# Minibinder variants against a Pedobacter NAD(P)-binding domain-containing protein

Target sequence: MQDLKIALIGATGKAGTYILKALLAQNFPVKALVRNPEKIKFNHSALTVTTGDVGDSDVVRGLINGCDVVISALGLGNPASEKTIFTQSTVNIITAMEWLGLKRYIALTGLNVDAPLDNKDEKTRLATQWMYDHFPVSTANRQKEYDILTESKLDWTLIRLPLIMQTDEQTPMGTGLINCTGDQINAASLAQFIIDQLKDLSFTKQAPFIWNS

Starting binder sequence: SASELYQGALAGLNELSKPGPELRKHLREVLAALKRELAELERAGRPEDRAQIAEIRREIARVEEELRQ

Folding the sequences together gives this model.
């Protein structure tokens, strides 16, 4: 059993399912927060499932208590969460982690989040604009989540993703801080990258793009 | 172009477990735009468009798969 105990948010989503599977296969103990526990259709001795909403600060504190690292694969989900869930959850996570003396936080977001080093190509810039045009509230909320993280004392990494492909196939990946040059990321490749980030701190306080080559 | 609309719609797919009615409507609009552009390129018949035609066909197949869910 690995020494790091993982608090996992968004465990039943497109990415979260693969992250959970990869963590358990690599012998990490996991506390998973789910709104709907029947979506997890298996048992595992290293897995503890807790039920609740990430918008509830007491729920988040209870999840993170006794863990070493927090991983969030939060999306809007189904049924959809409040469009401001990203700032609500991030404030709850930062507050709980600071209270408990924890620092390592890994989270996922879309191509639409802007960081200071960006030089987005036309494809990535248009994807960003499309999100503001069609999902203005949640897209702005994703950007504010980034802003809140930059002001925190956490050792955060916010991974910016193109289309997530739900496959167990792992293929070579690209990473960068400036632009996303690929069109997609395999969920199994993403899961392994996140696990590597538990001990590779080179993207601390950064928002890398990742993609499959 | 239709490929630019496609890239935007893909960003929306990541936020939801599956597309709701609004995103599905956008995906259908993207699909129609991709099919129109494909037909135009195929009518033109230019050899230099072969790579773009192949890419648009892959994009159409991906949108159709998402709509089947």

All structures and outcomes here are computed predictions, not measurements.

## The end of helix 1 and its surroundings

The binder's Glu15 forms a salt bridge with target Arg142, Leu16 touches target Leu76, and His26 lies against target Trp130 and His134. What follows from tyrosine in place of Glu15, glutamine in place of Leu16 and methionine in place of His26?

Predicted binding is about the same, so the start remains the running best. Tyr15 rests against target Met131, Ser138 and Arg142, perhaps offsetting the lost salt bridge. Gln16 makes little contact, while Met26 adds target Phe135.

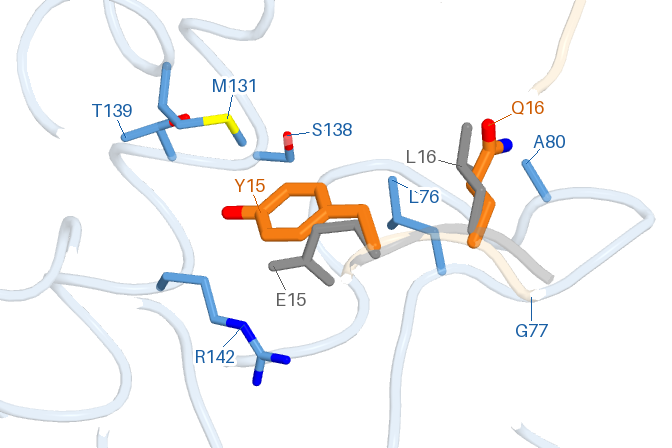
Tyr15 and Gln16 near target Leu76 and Arg142, with old side chains gray, new ones orange and target residues blue. These views use one predicted model apiece and draw its polar contacts as dashes; the description keeps to bonds found in a majority of the models.

Binder Ala11 touches target Met131, while Ser17 grazes target Lys14. How do glutamine in place of Ala11 and glycine in place of Ser17 fare?

Predicted binding is stronger, and both edits carry forward. Gln11 hydrogen-bonds to the backbone of target Leu111 and Leu161, and Gly17's backbone bonds to target Lys14. Either edit could account for the gain.

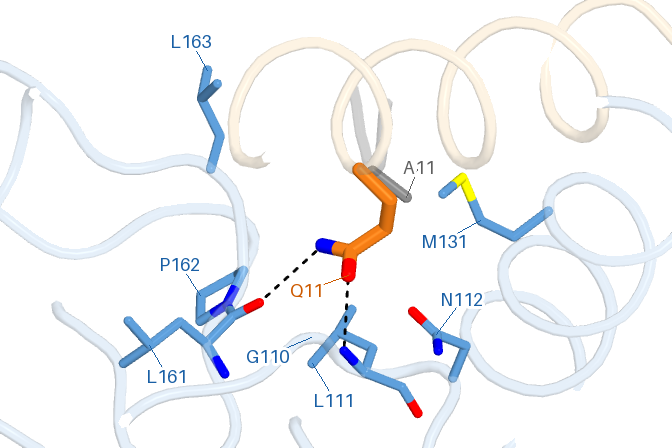
Glutamine in place of Ala11, among target Leu111, Met131 and Leu161.

Binder Gly8 skims target Ala127, Leu13 contacts target Lys14 and Leu163, and His26 meets target Trp130. What about phenylalanine in place of Gly8, glutamate in place of Leu13 and leucine in place of His26?

The variant scores far below the running best. It has no reliable modelled position, so crowding by the new ring is only a guess.

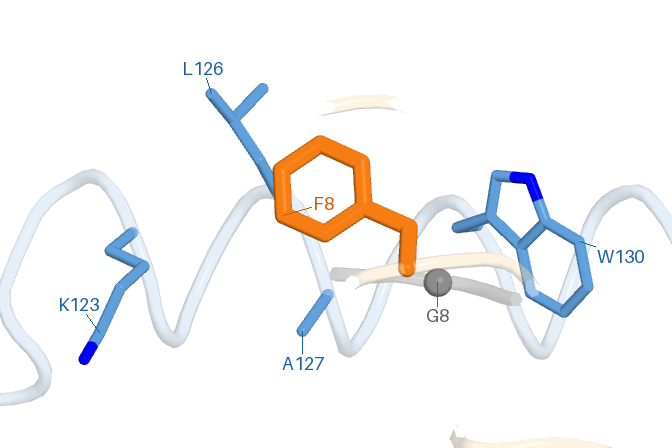
Phenylalanine in place of Gly8, near target Ala127 and Trp130.

Binder Asn14 hydrogen-bonds to the backbone of target Pro162 and Ile164, and Lys18 hardly reaches target Asn78. What do tyrosine in place of Asn14 and leucine in place of Lys18 do?

They are expected to reduce affinity. Leu18 finds target Phe135, but the binder shifts, losing position 14's hydrogen bonds and Gln11's bond to target Leu111. A short amide probably fits this backbone better than a ring.

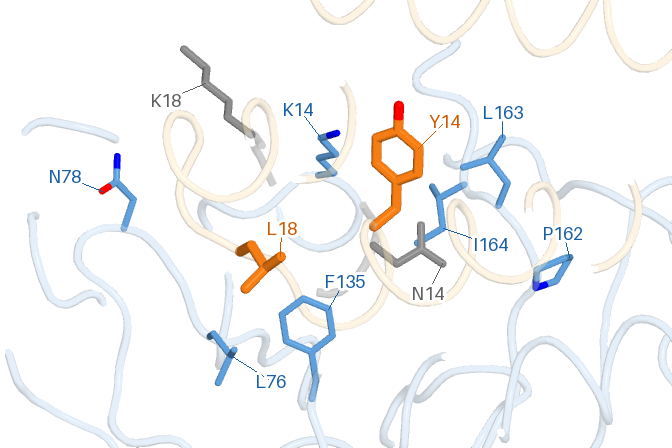
The new Tyr14 and Leu18 with target Phe135, Pro162 and Ile164.

## The central face of helix 1 and nearby positions

Binder Gln7 leans on target Lys123 and Ala127, and Gln11 bonds to the target backbone. What happens with aspartate in place of Gln7 and threonine in place of Gln11?

The modelled interaction gets much weaker, and the binder cannot be placed with confidence. Both side chains may be too short to reach the glutamines' partners.

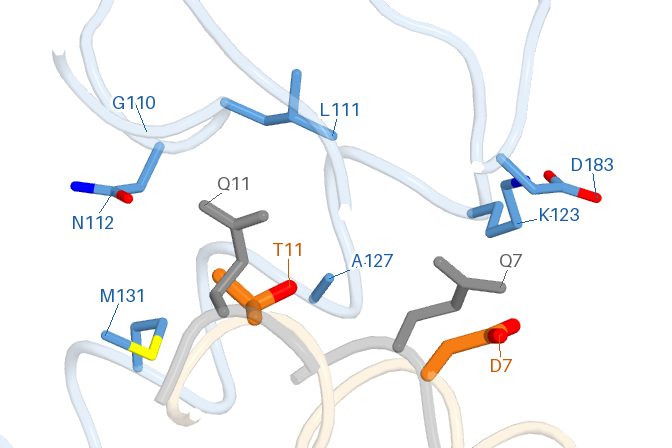
The new Asp7 and Thr11 with target Leu111, Lys123 and Met131.

Binder Leu10 touches target Leu163, Gln11 bonds to target Leu111, and Glu15 pairs with target Arg142. How does a variant with phenylalanine in place of Leu10, isoleucine in place of Gln11 and lysine in place of Glu15 compare?

Predicted binding is far weaker, with no trustworthy pose. Isoleucine cannot form side-chain hydrogen bonds and lysine could repel target Arg142, but the effects cannot be separated.

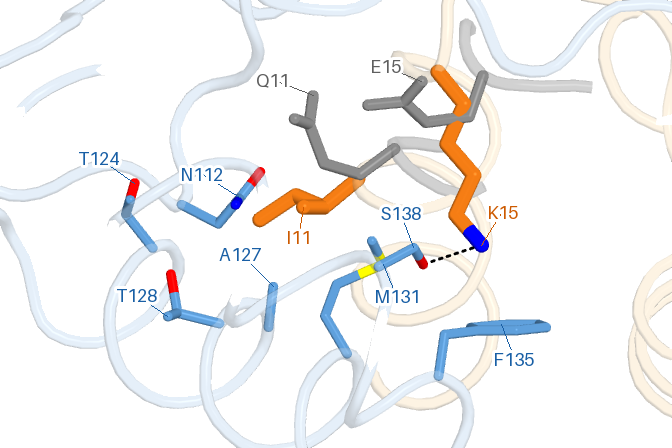
The new Ile11 and Lys15 with target Asn112, Met131 and Ser138.

Besides Glu15's salt bridge, the binder has Lys18 brushing target Asn78 and Glu55 near the like-charged target Asp183. What comes of lysine in place of Glu15, arginine in place of Lys18 and aspartate in place of Glu55?

These edits are predicted to weaken binding greatly, leaving the pose uncertain. Lys15 is shared with the previous variant, making charge reversal a plausible, unproven cause.

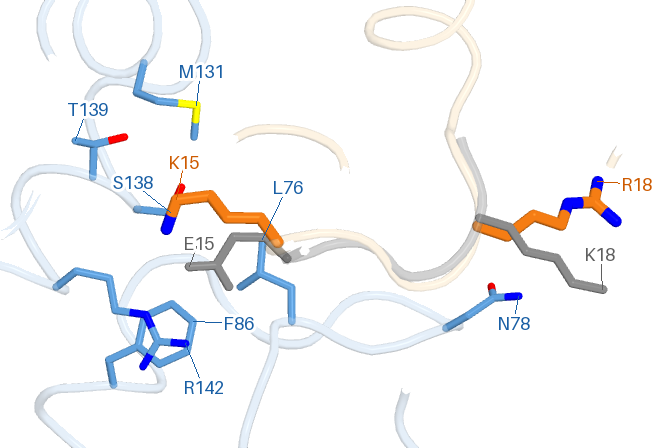
The new Lys15 and Arg18 with target Asn78 and Arg142.

## The flanks of the interface

Binder Leu10 rests on target Leu163, Leu16 touches target Leu76 and Phe135, and Glu55 still faces target Asp183. What is the effect of methionine in place of Leu10, tyrosine in place of Leu16 and glutamine in place of Glu55?

This variant scores far above the running best and replaces it. Met10 keeps the same partner, Tyr16 additionally reaches target Ala80, and Gln55 removes a like-charge pairing. Broader packing and less repulsion may both contribute.

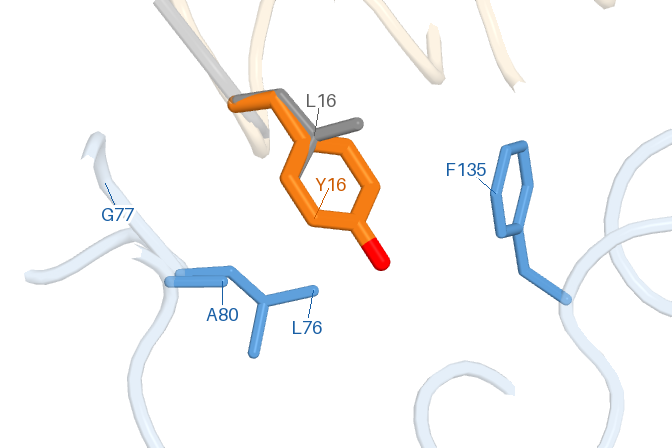
Tyrosine in place of Leu16, beside target Leu76, Ala80 and Phe135.

Binder Leu13 now only grazes target Lys14, and Leu23 contacts target Phe135. What about aspartate in place of Leu13 and valine in place of Leu23?

The pair is expected to reduce affinity sharply. Asp13 gains a salt bridge to target Lys14, while Val23 has no lasting target contact. The leucines may offer packing, possibly within the binder too, that a charge pair cannot replace.

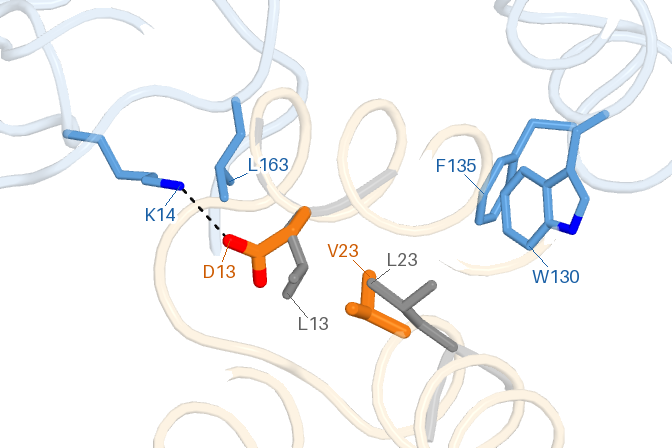
The new Asp13 and Val23 with target Lys14 and Phe135.

Binder Glu15 pairs with target Arg142, Tyr16 covers target Leu76, Ala80 and Phe135, and Gly17 lies near target Lys14. How do histidine in place of Glu15, arginine in place of Tyr16 and alanine in place of Gly17 fare?

Predicted binding is much weaker. Arg16 bonds to the backbone of target Gly77, but the tyrosine's packing and the salt bridge both disappear, which together probably cost more.

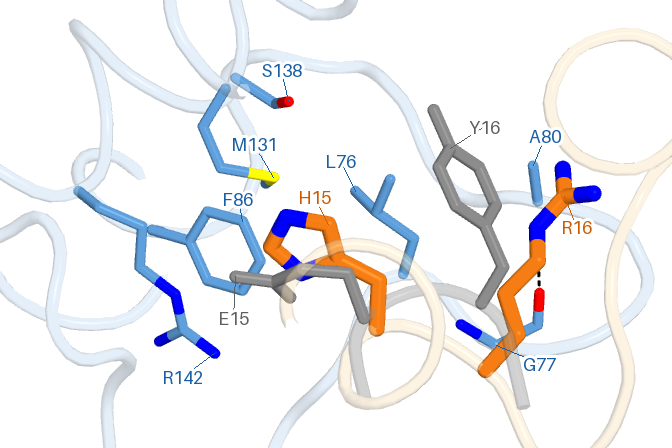
The new His15 and Arg16 with target Leu76, Gly77 and Arg142.

## Around target Leu163 and Met131

On binder helix 3, Arg62 lies across target Leu163 and Met165. Does valine in place of Arg62 matter?

The modelled interaction is essentially unchanged, and arginine stays. Val62 scarcely reaches target Leu163, suggesting that this packing contributes little.

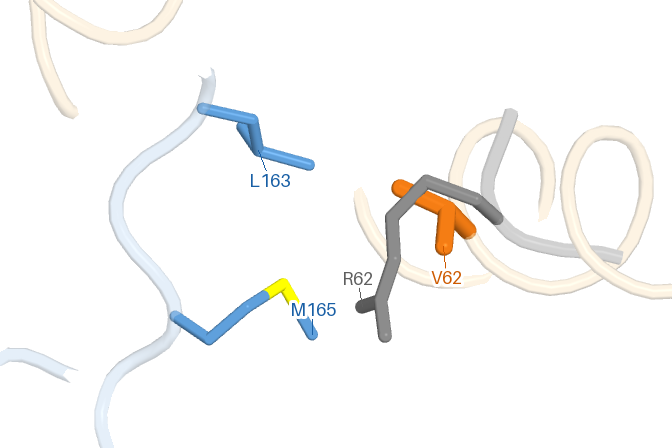
Valine in place of Arg62, near target Leu163 and Met165.

Binder Ala9 touches target Trp130, and Asn14 bonds to the target backbone. What follows from leucine in place of Ala9 and leucine in place of Asn14?

The variant scores far below the running best. Leu9 retains its partner, and Leu14 meets target Leu161 and Ile164 without hydrogen bonds. As with tyrosine there, losing the amide is the likely cost.

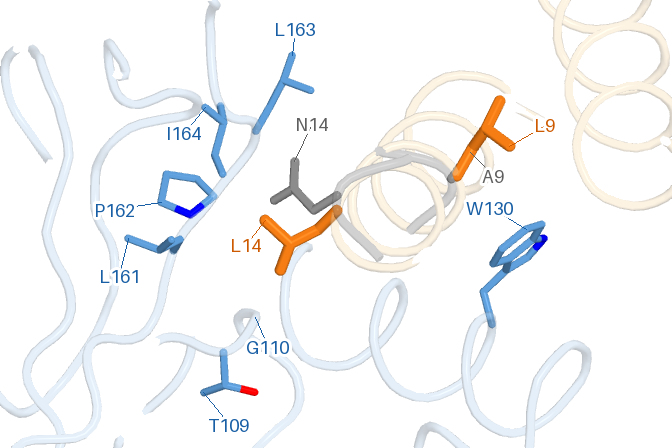
The new Leu9 and Leu14 with target Trp130, Pro162 and Ile164.

Binder Gly12 makes only glancing contact with target Met131. What does isoleucine in place of Gly12 do?

It is predicted to strengthen binding and joins the running best. Ile12 nestles against target Met131 and Phe135, and binder Gln7 gains a hydrogen bond to target Thr124. Replacing glycine plausibly covers nonpolar surface and steadies the helix.

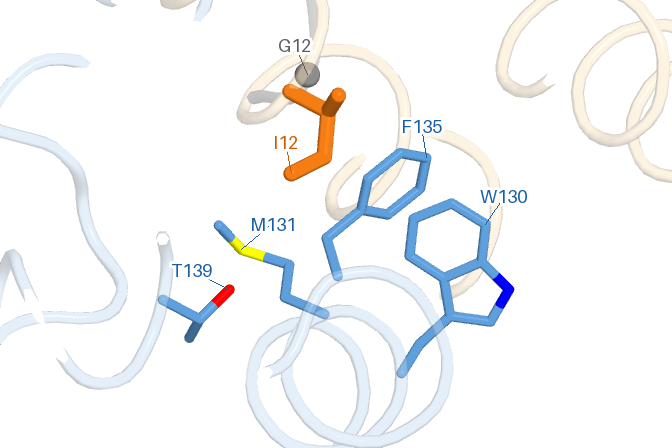
Isoleucine in place of Gly12, beside target Met131 and Phe135.

Binder Glu15 contacts target Leu76, Phe86 and Arg142, while Arg62 spans target Leu163 and Met165. What happens with tryptophan in place of Glu15 and isoleucine in place of Arg62?

Predicted binding holds roughly level, and neither edit is kept. Trp15 preserves the backbone hydrogen bonds and spreads across target Asn112, Met131, Ser138, Thr139 and Arg142, while Ile62 retains target Leu163. A large ring again seems to compensate for the salt bridge.

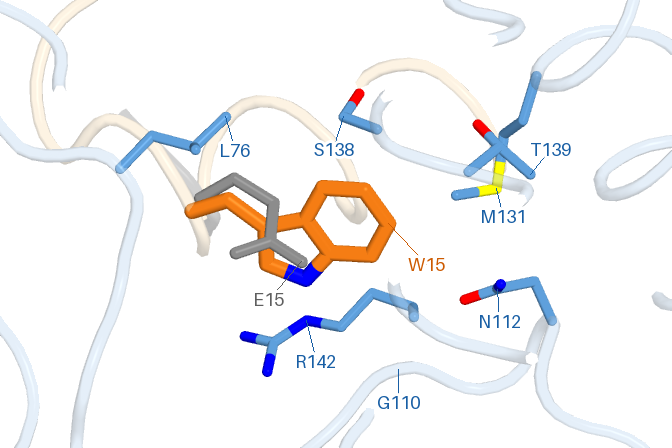
Tryptophan in place of Glu15, among target Leu76, Met131 and Arg142.

## Along target Lys123 to Phe135

Binder Glu4 touches target Lys123 and Leu126, Gln7 bonds to target Thr124, and Ile12 meets target Met131 and Phe135. What about alanine in place of Glu4, lysine in place of Gln7 and alanine in place of Ile12?

The variant scores about level with the running best, which stays. All those contacts survive, so even a methyl group may suffice at position 12.

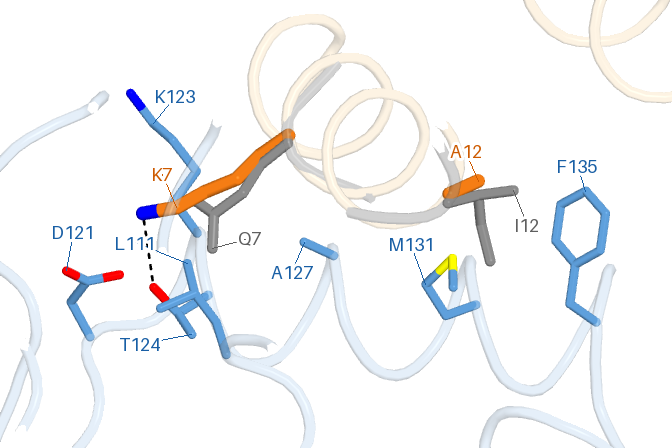
The new Lys7 and Ala12 with target Thr124, Met131 and Phe135.

Binder Met10 touches target Leu163, Glu22 touches target Phe135, and His26 contacts target Trp130, His134 and Phe135. How do tryptophan in place of Met10, leucine in place of Glu22 and alanine in place of His26 compare?

The modelled interaction gets weaker. Trp10 and Leu22 keep their partners, but Ala26 loses target His134, and binder Asn14 loses target Lys14 and Leu163. Either extra bulk at position 10 or the missing histidine could be responsible.

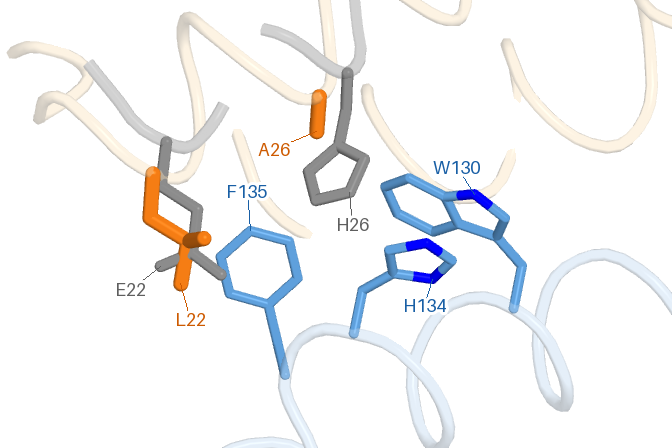
The new Leu22 and Ala26 with target Trp130, His134 and Phe135.

## The whole interface

The overall best design, with predicted binding far stronger than the start's, is: SASELYQGAMQILNEYGKPGPELRKHLREVLAALKRELAELERAGRPEDRAQIAQIRREIARVEEELRQ

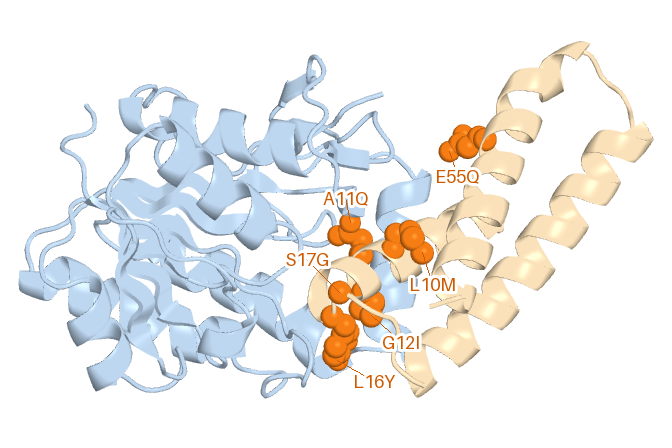
The final complex, with the target pale blue, the binder pale orange and side chains that differ from the start as orange spheres.

This design carries Met10, Gln11, Ile12, Tyr16, Gly17 and Gln55. The predictions favor amides at binder positions 11 and 14 that hydrogen-bond to the target backbone, surrounded by packing from methionine at 10, a nonpolar side chain at 12 and tyrosine at 16. Position 15 accepts glutamate or a large aromatic beside target Arg142. A neutral residue at 55 may help, while 62 is tolerant.

Judging mostly from combined edits, the predictions disfavor replacing either amide, putting lysine at 15, trading Tyr16 for arginine, making 13 acidic, shrinking Leu23 or His26, and leaving glycine at 12.